# Redesigning a minibinder for a Fur family regulator

The target is a Fur family transcriptional regulator from *Mycobacterium interjectum*.

Target sequence: MPSVARYAERLRSADLRVTRPRIAVLHSVHLNPHADTETIIEAVRACLPDVSRQAVYDILHALTDVGLLRRVQPPGSVARYETRVGDNHHHMVCRSCGAIADVDCAVGASPCLT

Starting binder sequence: PPFEFKKEPNEGIDPDYIIYSMTLGGKDIQILGKGLTLKRLLEMAPDIEEKLKLFAPKLAKEMAREMKKEIEKQLQ

This is the structural model for those sequences.
């Protein structure tokens, strides 16, 4: 309940209609940080089987365009998504195995905000 | 192969991203983000070592040490 209300508030603040597929995409990305598109499609369709793959693609692009998601695509790799958008954190990618992690600026007031 | 650390050309989607790479022992690691600098990498070094333990546990300490040494050399 609080999580659904929070997703709905974020959609409204970005002037987007609140729909169940959009909430499901936000929730799925929140639970699976740095997930690729296929992982997100699987998670959304597990809860909403009638949502098409194309609808999930379109939602991911729209939510990224309005700043509710961040897309990270290392050179030569697939796009990955996260809901952490309020800071300028960085990413570490292992090109040998494809793993990705957040790298945080540990010290000082707001070190990664700029 | 010996440790290598360099700034990469940005061939990615977002032109504001800065990319650094390091390689050691067959592991090829990138760190990327907007406005990334050598000074910022040095500030993040403890977290970089922690995350390297997830990707390259046998090499993490050496990679972080060599990265810091190379950055300090370039910053004087």
């Amino acid at each position: 309940m609080p999580s659904v209300a929070r997703y709905a508030e974020r959609l409204r603040s970005a002037d987007l209609r609140v729909t169940r597929p959009r909430i499901a995409v936000l929730h799925s990305v929140h639970l699976n940080p740095h997930a690729d598109t296929e992982t997100i499609i699987e998670a959304v369709r597990a809860c909403l089987p009638d949502v098409s793959r194309q609808a999930v693609y379109d939602i991911l692009h729209a939510l990224t365009d309005v700043g509710l998601l961040r897309r990270v695509q290392p050179p030569g790799s697939v796009a990955r998504y996260e809901t952490r958008v309020g800071d300028n954190h960085h990413h570490m990618v292992c090109r040998s195995c494809g793993a990705i992690a957040d790298v945080d600026c540990a010290v000082g007031a707001s070190p990664c905000l700029t | 192969p010996p440790f290598e650390f360099k700034k990469e050309p940005n061939e990615g989607i977002d032109p504001d991203y800065i990319i650094y790479s390091m390689t050691l022992g067959g592991k090829d690691i990138q760190i990327l983000g907007k406005g990334l600098t050598l000074k910022r990498l040095l500030e993040m070094a403890p977290d970089i070592e922690e995350k390297l333990k997830l990707f390259a546990p046998k090499l993490a300490k050496e990679m972080a040490r060599e990265m810091k040494k190379e950055i300090e050399k370039q910053l004087q």

The third strand of the 76-residue binder pairs with a target strand through backbone hydrogen bonds to His91, Val93 and Arg95. Alongside it, the binder's helix covers the target's His90, Met92 and Ala99 through Cys105. Every target residue named here is numbered 70 or higher, and all lower numbers belong to the binder.

Each round alters the current lead, the best design so far. All structures, gains, losses and ties are computed estimates rather than measurements.

## Round 1: leucine 32 to methionine, phenylalanine 55 to asparagine

Leu32 pairs with and rests against target His91, while Phe55, on the helix, covers target Met92, Cys94 and Ala99 through Ala101. Together the substitutions are expected to hurt. No reliable binding arrangement emerges. A small polar asparagine probably covers this hydrophobic patch poorly, although the two effects are not separated here.

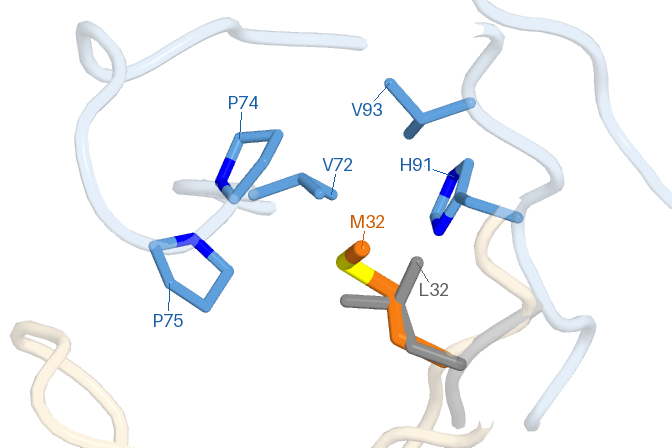
Leucine 32 to methionine, with the old side chain gray, the new one orange and target residues, including Pro74 and His91, blue. These views use one predicted model apiece and draw its polar contacts as dashes; the discussion ignores those that don't recur across predictions.

## Round 2: methionine 44 to tyrosine

Met44 extends from the helix to target His90, Val103 and Cys105. Tyrosine brings a large predicted loss. The binder can no longer be placed with confidence, perhaps because a rigid ring fits badly where flexible methionine could adapt.

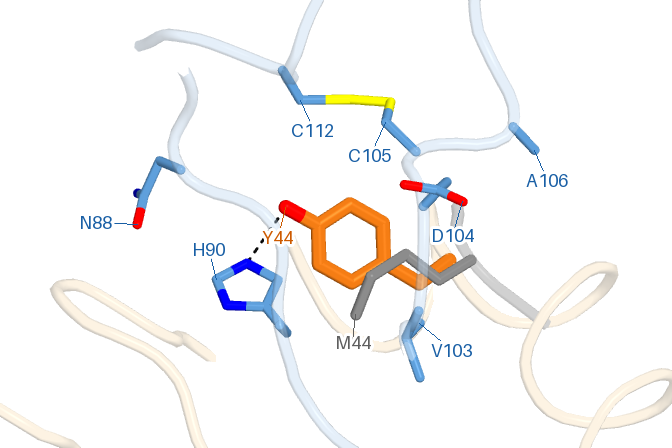
Methionine 44 to tyrosine, near target His90, Val103 and Cys105.

## Round 3: glutamine 30 to tyrosine, leucine 32 to methionine

On the pairing strand, Gln30 bonds to the backbone of target Val93 and touches Arg95, while Leu32 lies against His91. The pair is expected to help and becomes the current lead.

Both backbone pairings survive. Tyr30 adds packing against target Pro75 and a hydrogen bond to Arg95, and Met32 shifts its packing to Pro74. Covering these nonpolar proline rings may outweigh the contacts lost with target Gln73 and Ser96, but neither substitution can take sole credit.

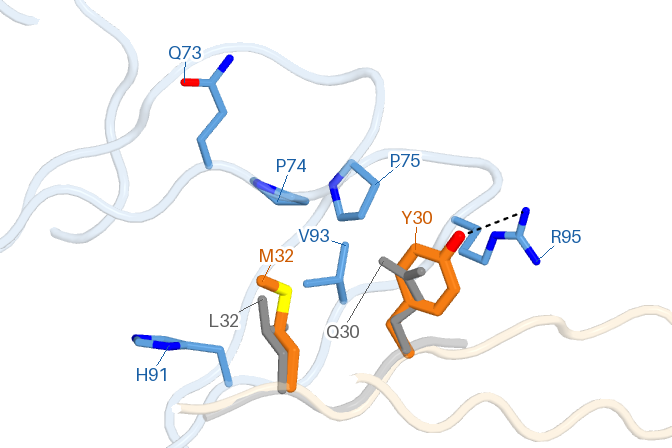
Glutamine 30 to tyrosine and leucine 32 to methionine, with target Pro74, Pro75 and Arg95.

## Round 4: methionine 32 to threonine, methionine 44 to asparagine

The Met32 side chain meets target Pro74, and Met44 meets His90 and Val103 through Cys105. The predicted loss is large, leaving no dependable model of the complex. Both replacements are shorter and more polar, so either may leave nonpolar surface uncovered.

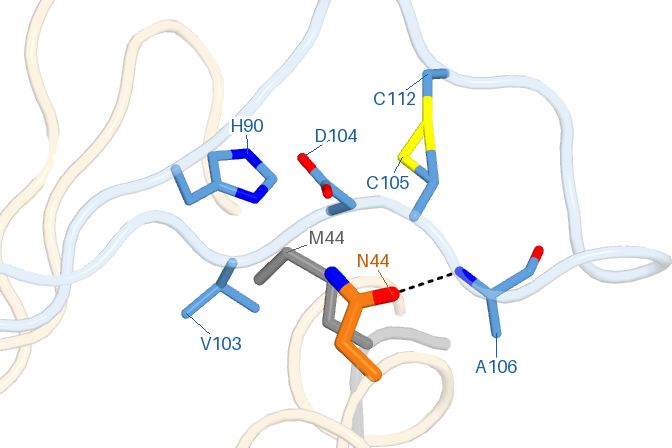
Methionine 44 to asparagine, beside target His90, Val103 and Cys105.

## Round 5: lysine 34 to serine, aspartate 47 to asparagine

Lys34, on the pairing strand, makes a backbone hydrogen bond to target Asn88. Asp47, on the helix, bonds to the backbone of target Asp104, close to that residue's negative charge. This combination is expected to hurt badly. The binder's placement becomes uncertain, which the old contacts do not explain: both bonds remain chemically possible.

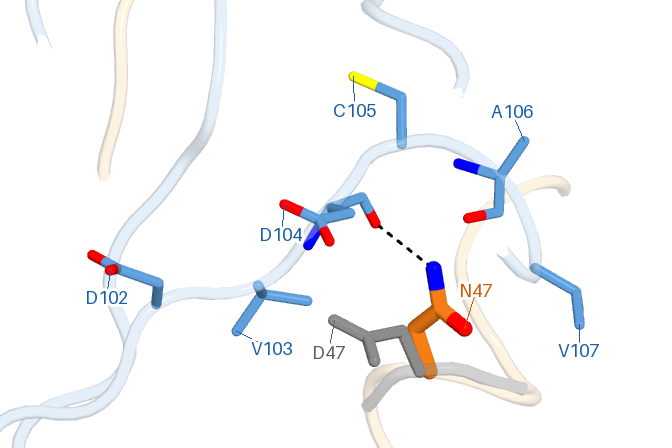
Aspartate 47 to asparagine, with target Asp102 through Val107.

## Round 6: leucine 36 to arginine

Leu36 sits in a loop against target His90. Arginine gives a predicted loss. It finds no lasting partner, despite contacts gained elsewhere, which suggests that a compact nonpolar side chain suits the histidine ring better.

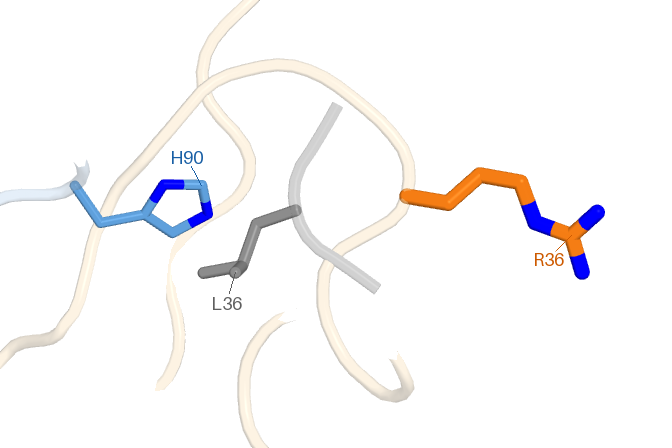
Leucine 36 to arginine, beside target His90.

## Round 7: aspartate 28 to glutamate

Asp28 pairs with the backbone of target Arg95 and forms a salt bridge with its side chain. The prediction is essentially unchanged, so aspartate stays. Glu28 keeps the pairing and packing but loses the salt bridge, while binder Tyr17 gains a hydrogen bond to target Arg70. The bridge may be dispensable.

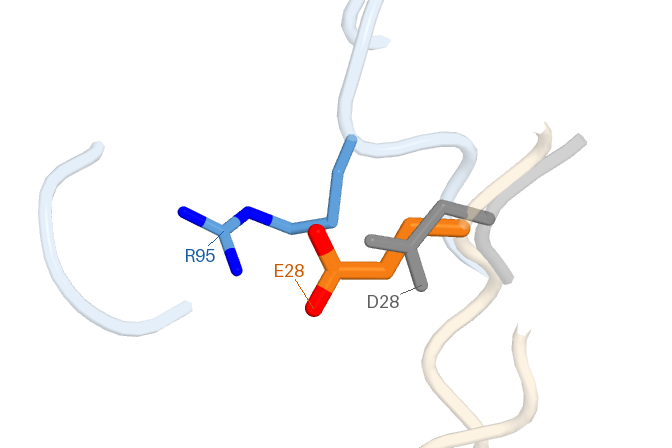
Aspartate 28 to glutamate, beside target Arg95.

## Round 8: arginine 40 to glutamate

In the current lead, Arg40 reaches from the helix to hydrogen-bond with the backbone of target Thr114. Reversing its charge yields a predicted gain, and the substitution is kept. Glu40 bonds to target His90 instead, and Tyr30 gains packing against Val93. The benefit could come from these contacts or simply from removing a long, positive side chain.

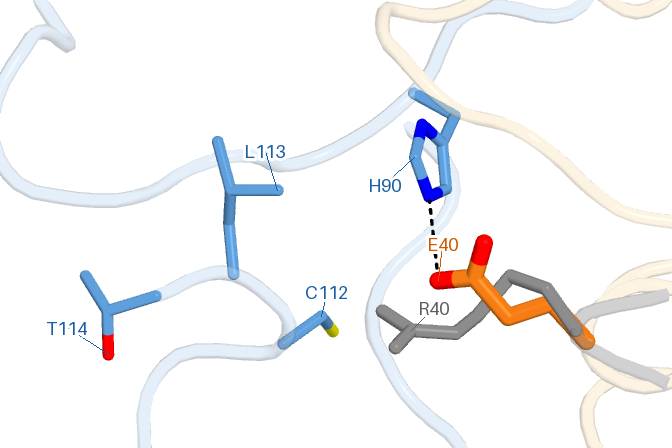
Arginine 40 to glutamate, with target His90 and Thr114.

## Round 9: isoleucine 13 to lysine

Ile13, in a loop, only grazes target Gln73. Lysine makes no appreciable predicted difference and is not retained. It forms no steady contact, consistent with a position at the edge of the interface.

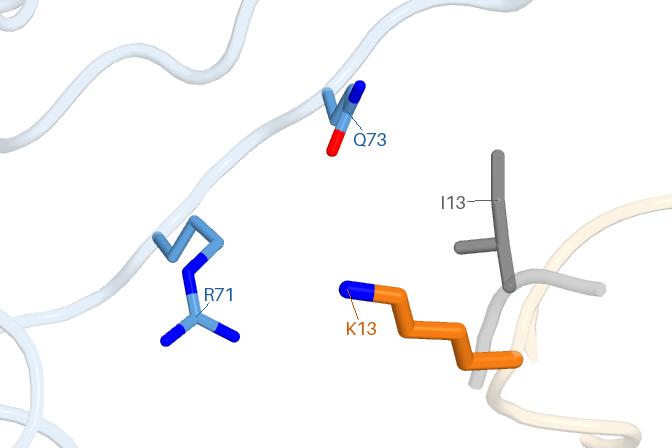
Isoleucine 13 to lysine, near target Arg71 and Gln73.

## Round 10: glutamate 40 to serine

Glu40 holds a hydrogen bond to target His90. The predicted result is a tie, and glutamate remains. Ser40 has no persistent target contact, so the gain in round 8 probably owes more to losing arginine than to making that bond.

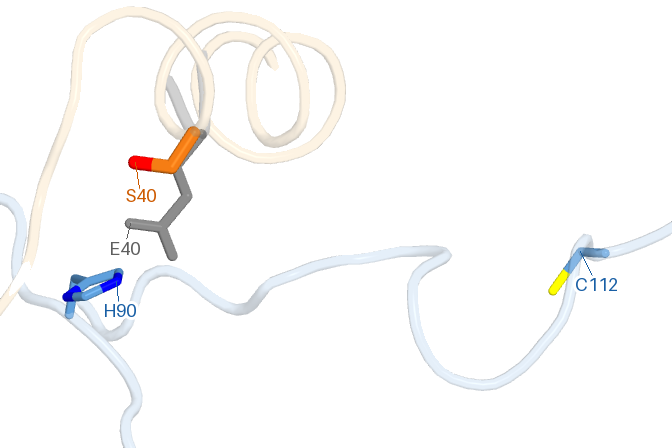
Glutamate 40 to serine, near target His90 and Cys112.

## Round 11: isoleucine 29 to arginine, glutamate 40 to glycine

Ile29, on the pairing strand, lies against target Met92 and Cys94, while Glu40 bonds to His90. A large predicted loss follows, with no trustworthy bound structure. Arginine may bury a charge among nonpolar groups, and glycine may loosen the helix.

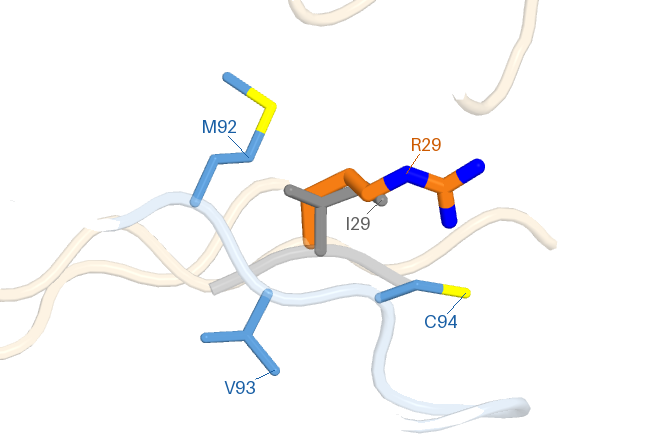
Isoleucine 29 to arginine, with target Met92, Val93 and Cys94.

## Round 12: glutamate 40 to valine, aspartate 47 to tyrosine

These two helix acids bond to target His90 and the Asp104 backbone, respectively. Replacing both is predicted to be neutral, and the current lead stands. Val40 brushes target Cys105 and Tyr47 rests on Ala106. Either the lost bonds matter little or the new packing compensates.

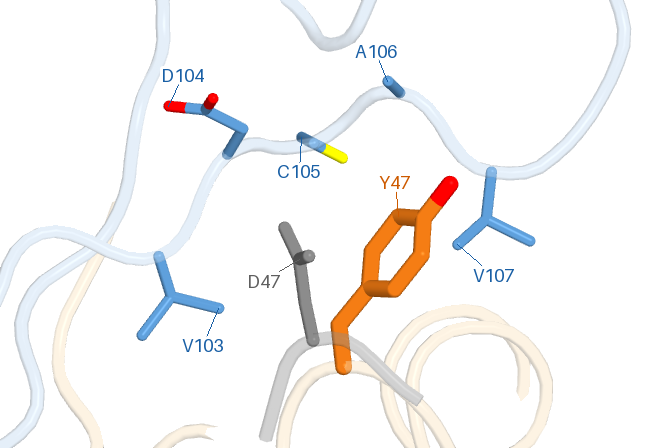
Aspartate 47 to tyrosine, near target Asp104 and Ala106.

## Round 13: methionine 32 to isoleucine

Met32 now spans target Val72 and Pro74. Isoleucine is expected to hurt. It preserves the Pro74 contact and the backbone pairing with His91 but misses Val72, and the bond from Glu40 to target His90 also disappears. A longer, unbranched chain seems to reach this surface better.

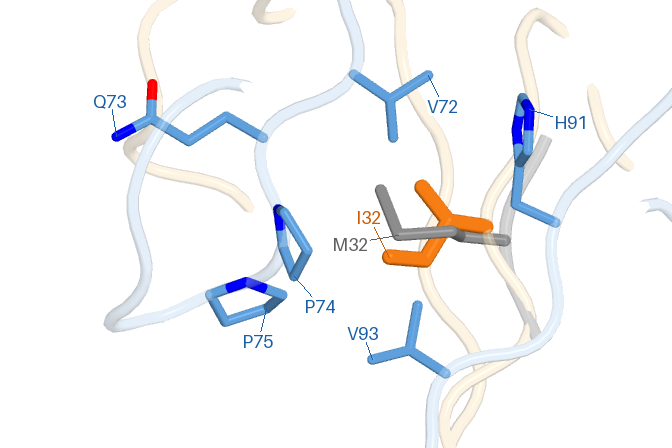
Methionine 32 to isoleucine, with target Val72, Pro74 and His91.

## Round 14: methionine 32 to isoleucine, phenylalanine 55 to methionine

Met32 touches target Val72 and Pro74, while Phe55 covers Met92 through Cys94 and Ala99 through Ala101. Here the predicted loss is large, exceeding that of Ile32 alone. Ile32 again misses Val72, and Met55 gives up Val93, Cys94 and Ala101. The comparison suggests that this patch needs the breadth of the phenylalanine ring.

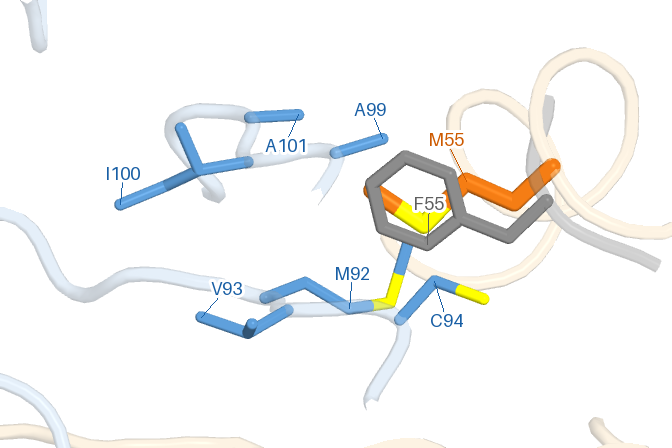
Phenylalanine 55 to methionine, with target Met92, Cys94 and Ala99 through Ala101.

## Round 15: lysine 34 to arginine

Lys34 bonds through its backbone to target Asn88. The exchange leaves the prediction about level, so lysine stays. Arg34 makes the same bond, as is reasonable for a contact that does not use the side chain.

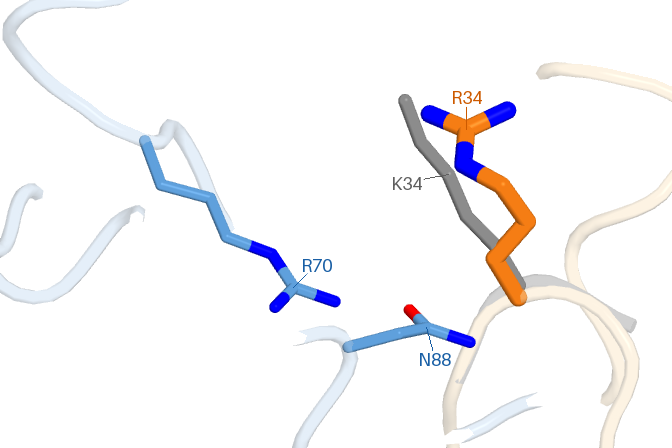
Lysine 34 to arginine, near target Arg70 and Asn88.

## Round 16: isoleucine 29 to valine, glutamate 40 to phenylalanine

Ile29 contacts target Met92 and Cys94, and Glu40 bonds to His90. The result is a predicted loss. Phe40 spreads over target His90, Val103, Cys105 and Cys112, but Val29 loses Cys94, Met44 loses His90 and Phe55 loses Ala101. The valine may be too short, or the new ring may displace its neighbors.

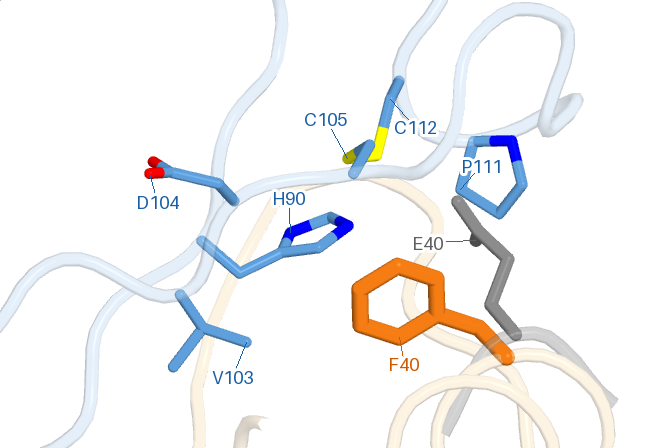
Glutamate 40 to phenylalanine, with target His90, Val103, Cys105 and Cys112.

## Round 17: aspartate 47 to glutamate

Asp47 hydrogen-bonds to the backbone of target Asp104. The longer acid is expected to help and joins the current lead. Glu47 keeps the bond and adds packing against target Val103. Its extra reach apparently outweighs both the nearby negative charge of Asp104 and the loss of the bond from Glu40 to His90.

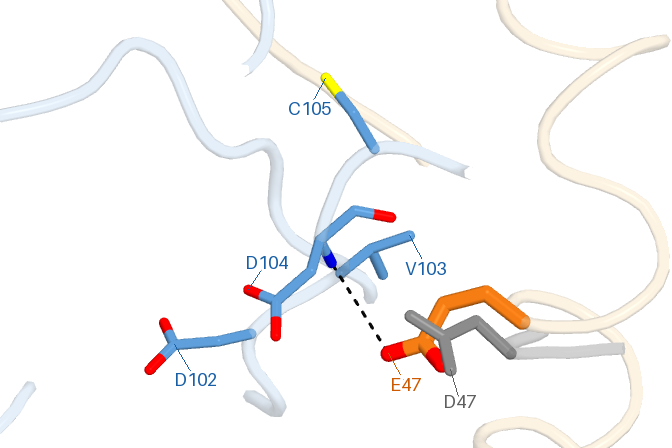
Aspartate 47 to glutamate, beside target Val103 and Asp104.

## Round 18: aspartate 28 to serine, alanine 45 to serine

Asp28 engages target Arg95 by backbone pairing, packing and a salt bridge, whereas Ala45, on the helix, has no regular target contact. The pair produces a predicted gain, and both are carried forward.

Ser28 replaces the salt bridge with a hydrogen bond, and Ser45 still has no steady partner. Ile29 trades target Cys94 for Val93, Met32 also reaches Val93, and Glu40 regains its bond to His90. The strand may settle more favorably, though the two serines' contributions cannot be separated.

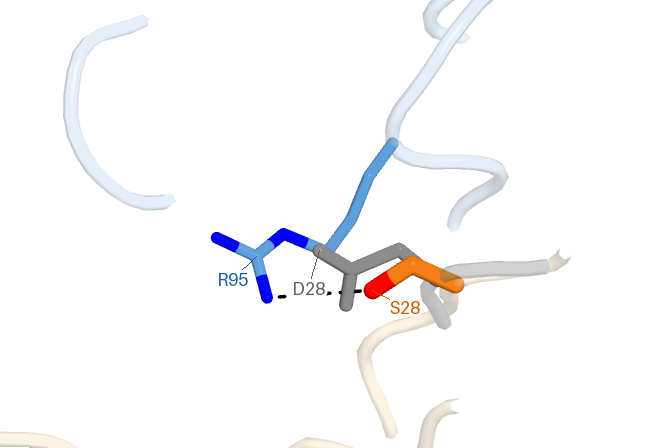
Aspartate 28 to serine, beside target Arg95.

## Round 19: glutamate 43 to methionine, methionine 44 to tryptophan

On the helix, Glu43 skims target Ala106, and Met44 contacts His90, Val103 and Ala106. These substitutions are expected to hurt. Met43 scarcely reaches target Val107, while Trp44 exchanges Ala106 for Cys105 and Cys112. Glu40 and Glu47 lose packing, and Tyr17 loses its bond to target Arg70. As in round 2, a bulky ring may fit poorly, although Met43 could share responsibility.

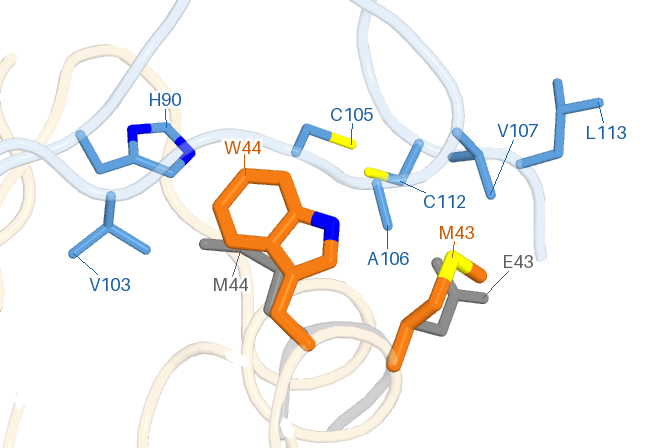
Methionine 44 to tryptophan and glutamate 43 to methionine, with target His90, Val103, Val107 and Cys112.

## The resulting design

The lead from round 18 is the best overall, with a large predicted gain over the start. It carries Ser28, Tyr30, Met32, Glu40, Ser45 and Glu47, and its interface is modelled with confidence.

Final sequence: PPFEFKKEPNEGIDPDYIIYSMTLGGKSIYIMGKGLTLKELLEMSPEIEEKLKLFAPKLAKEMAREMKKEIEKQLQ

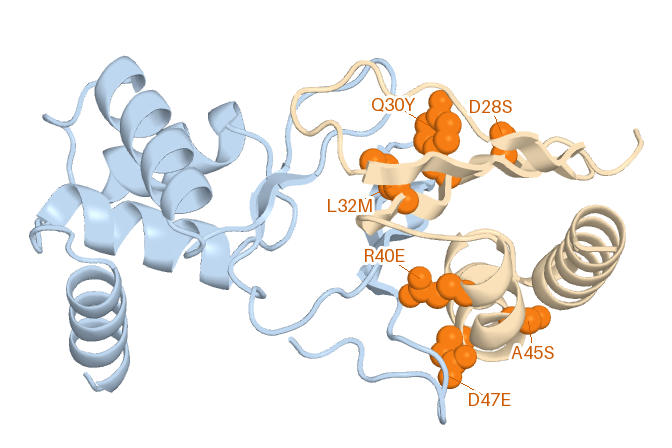
The final complex, with the target pale blue, the binder pale orange and side chains that differ from the start as orange spheres.

## What this target wants from a binder

The predictions favor a strand whose positions 28, 30 and 32 pair with the backbone of target Arg95, Val93 and His91. Tyrosine at 30 and methionine at 32 together extend it over target Val72, Pro74 and Pro75. A small polar residue serves at 28, with no need for a salt bridge.

They also favor hydrophobic cover for target Met92, supplied by binder Ile29, Ile31, Ile48, Leu52 and the broad ring of Phe55, although positions 31, 48 and 52 are untested. Around target His90, the preferred residues are leucine at 36 and flexible methionine at 44. At the rim, glutamate is favored over aspartate at 47, and position 40 accepts glutamate or serine.

The clearest things to avoid are arginine at 36 or 40, isoleucine at 32, tyrosine at 44 and a smaller side chain in place of Phe55. Paired substitutions also caution, less directly, against charging or shortening Ile29, placing asparagine or tryptophan at 44, and combining serine at 34 with asparagine at 47.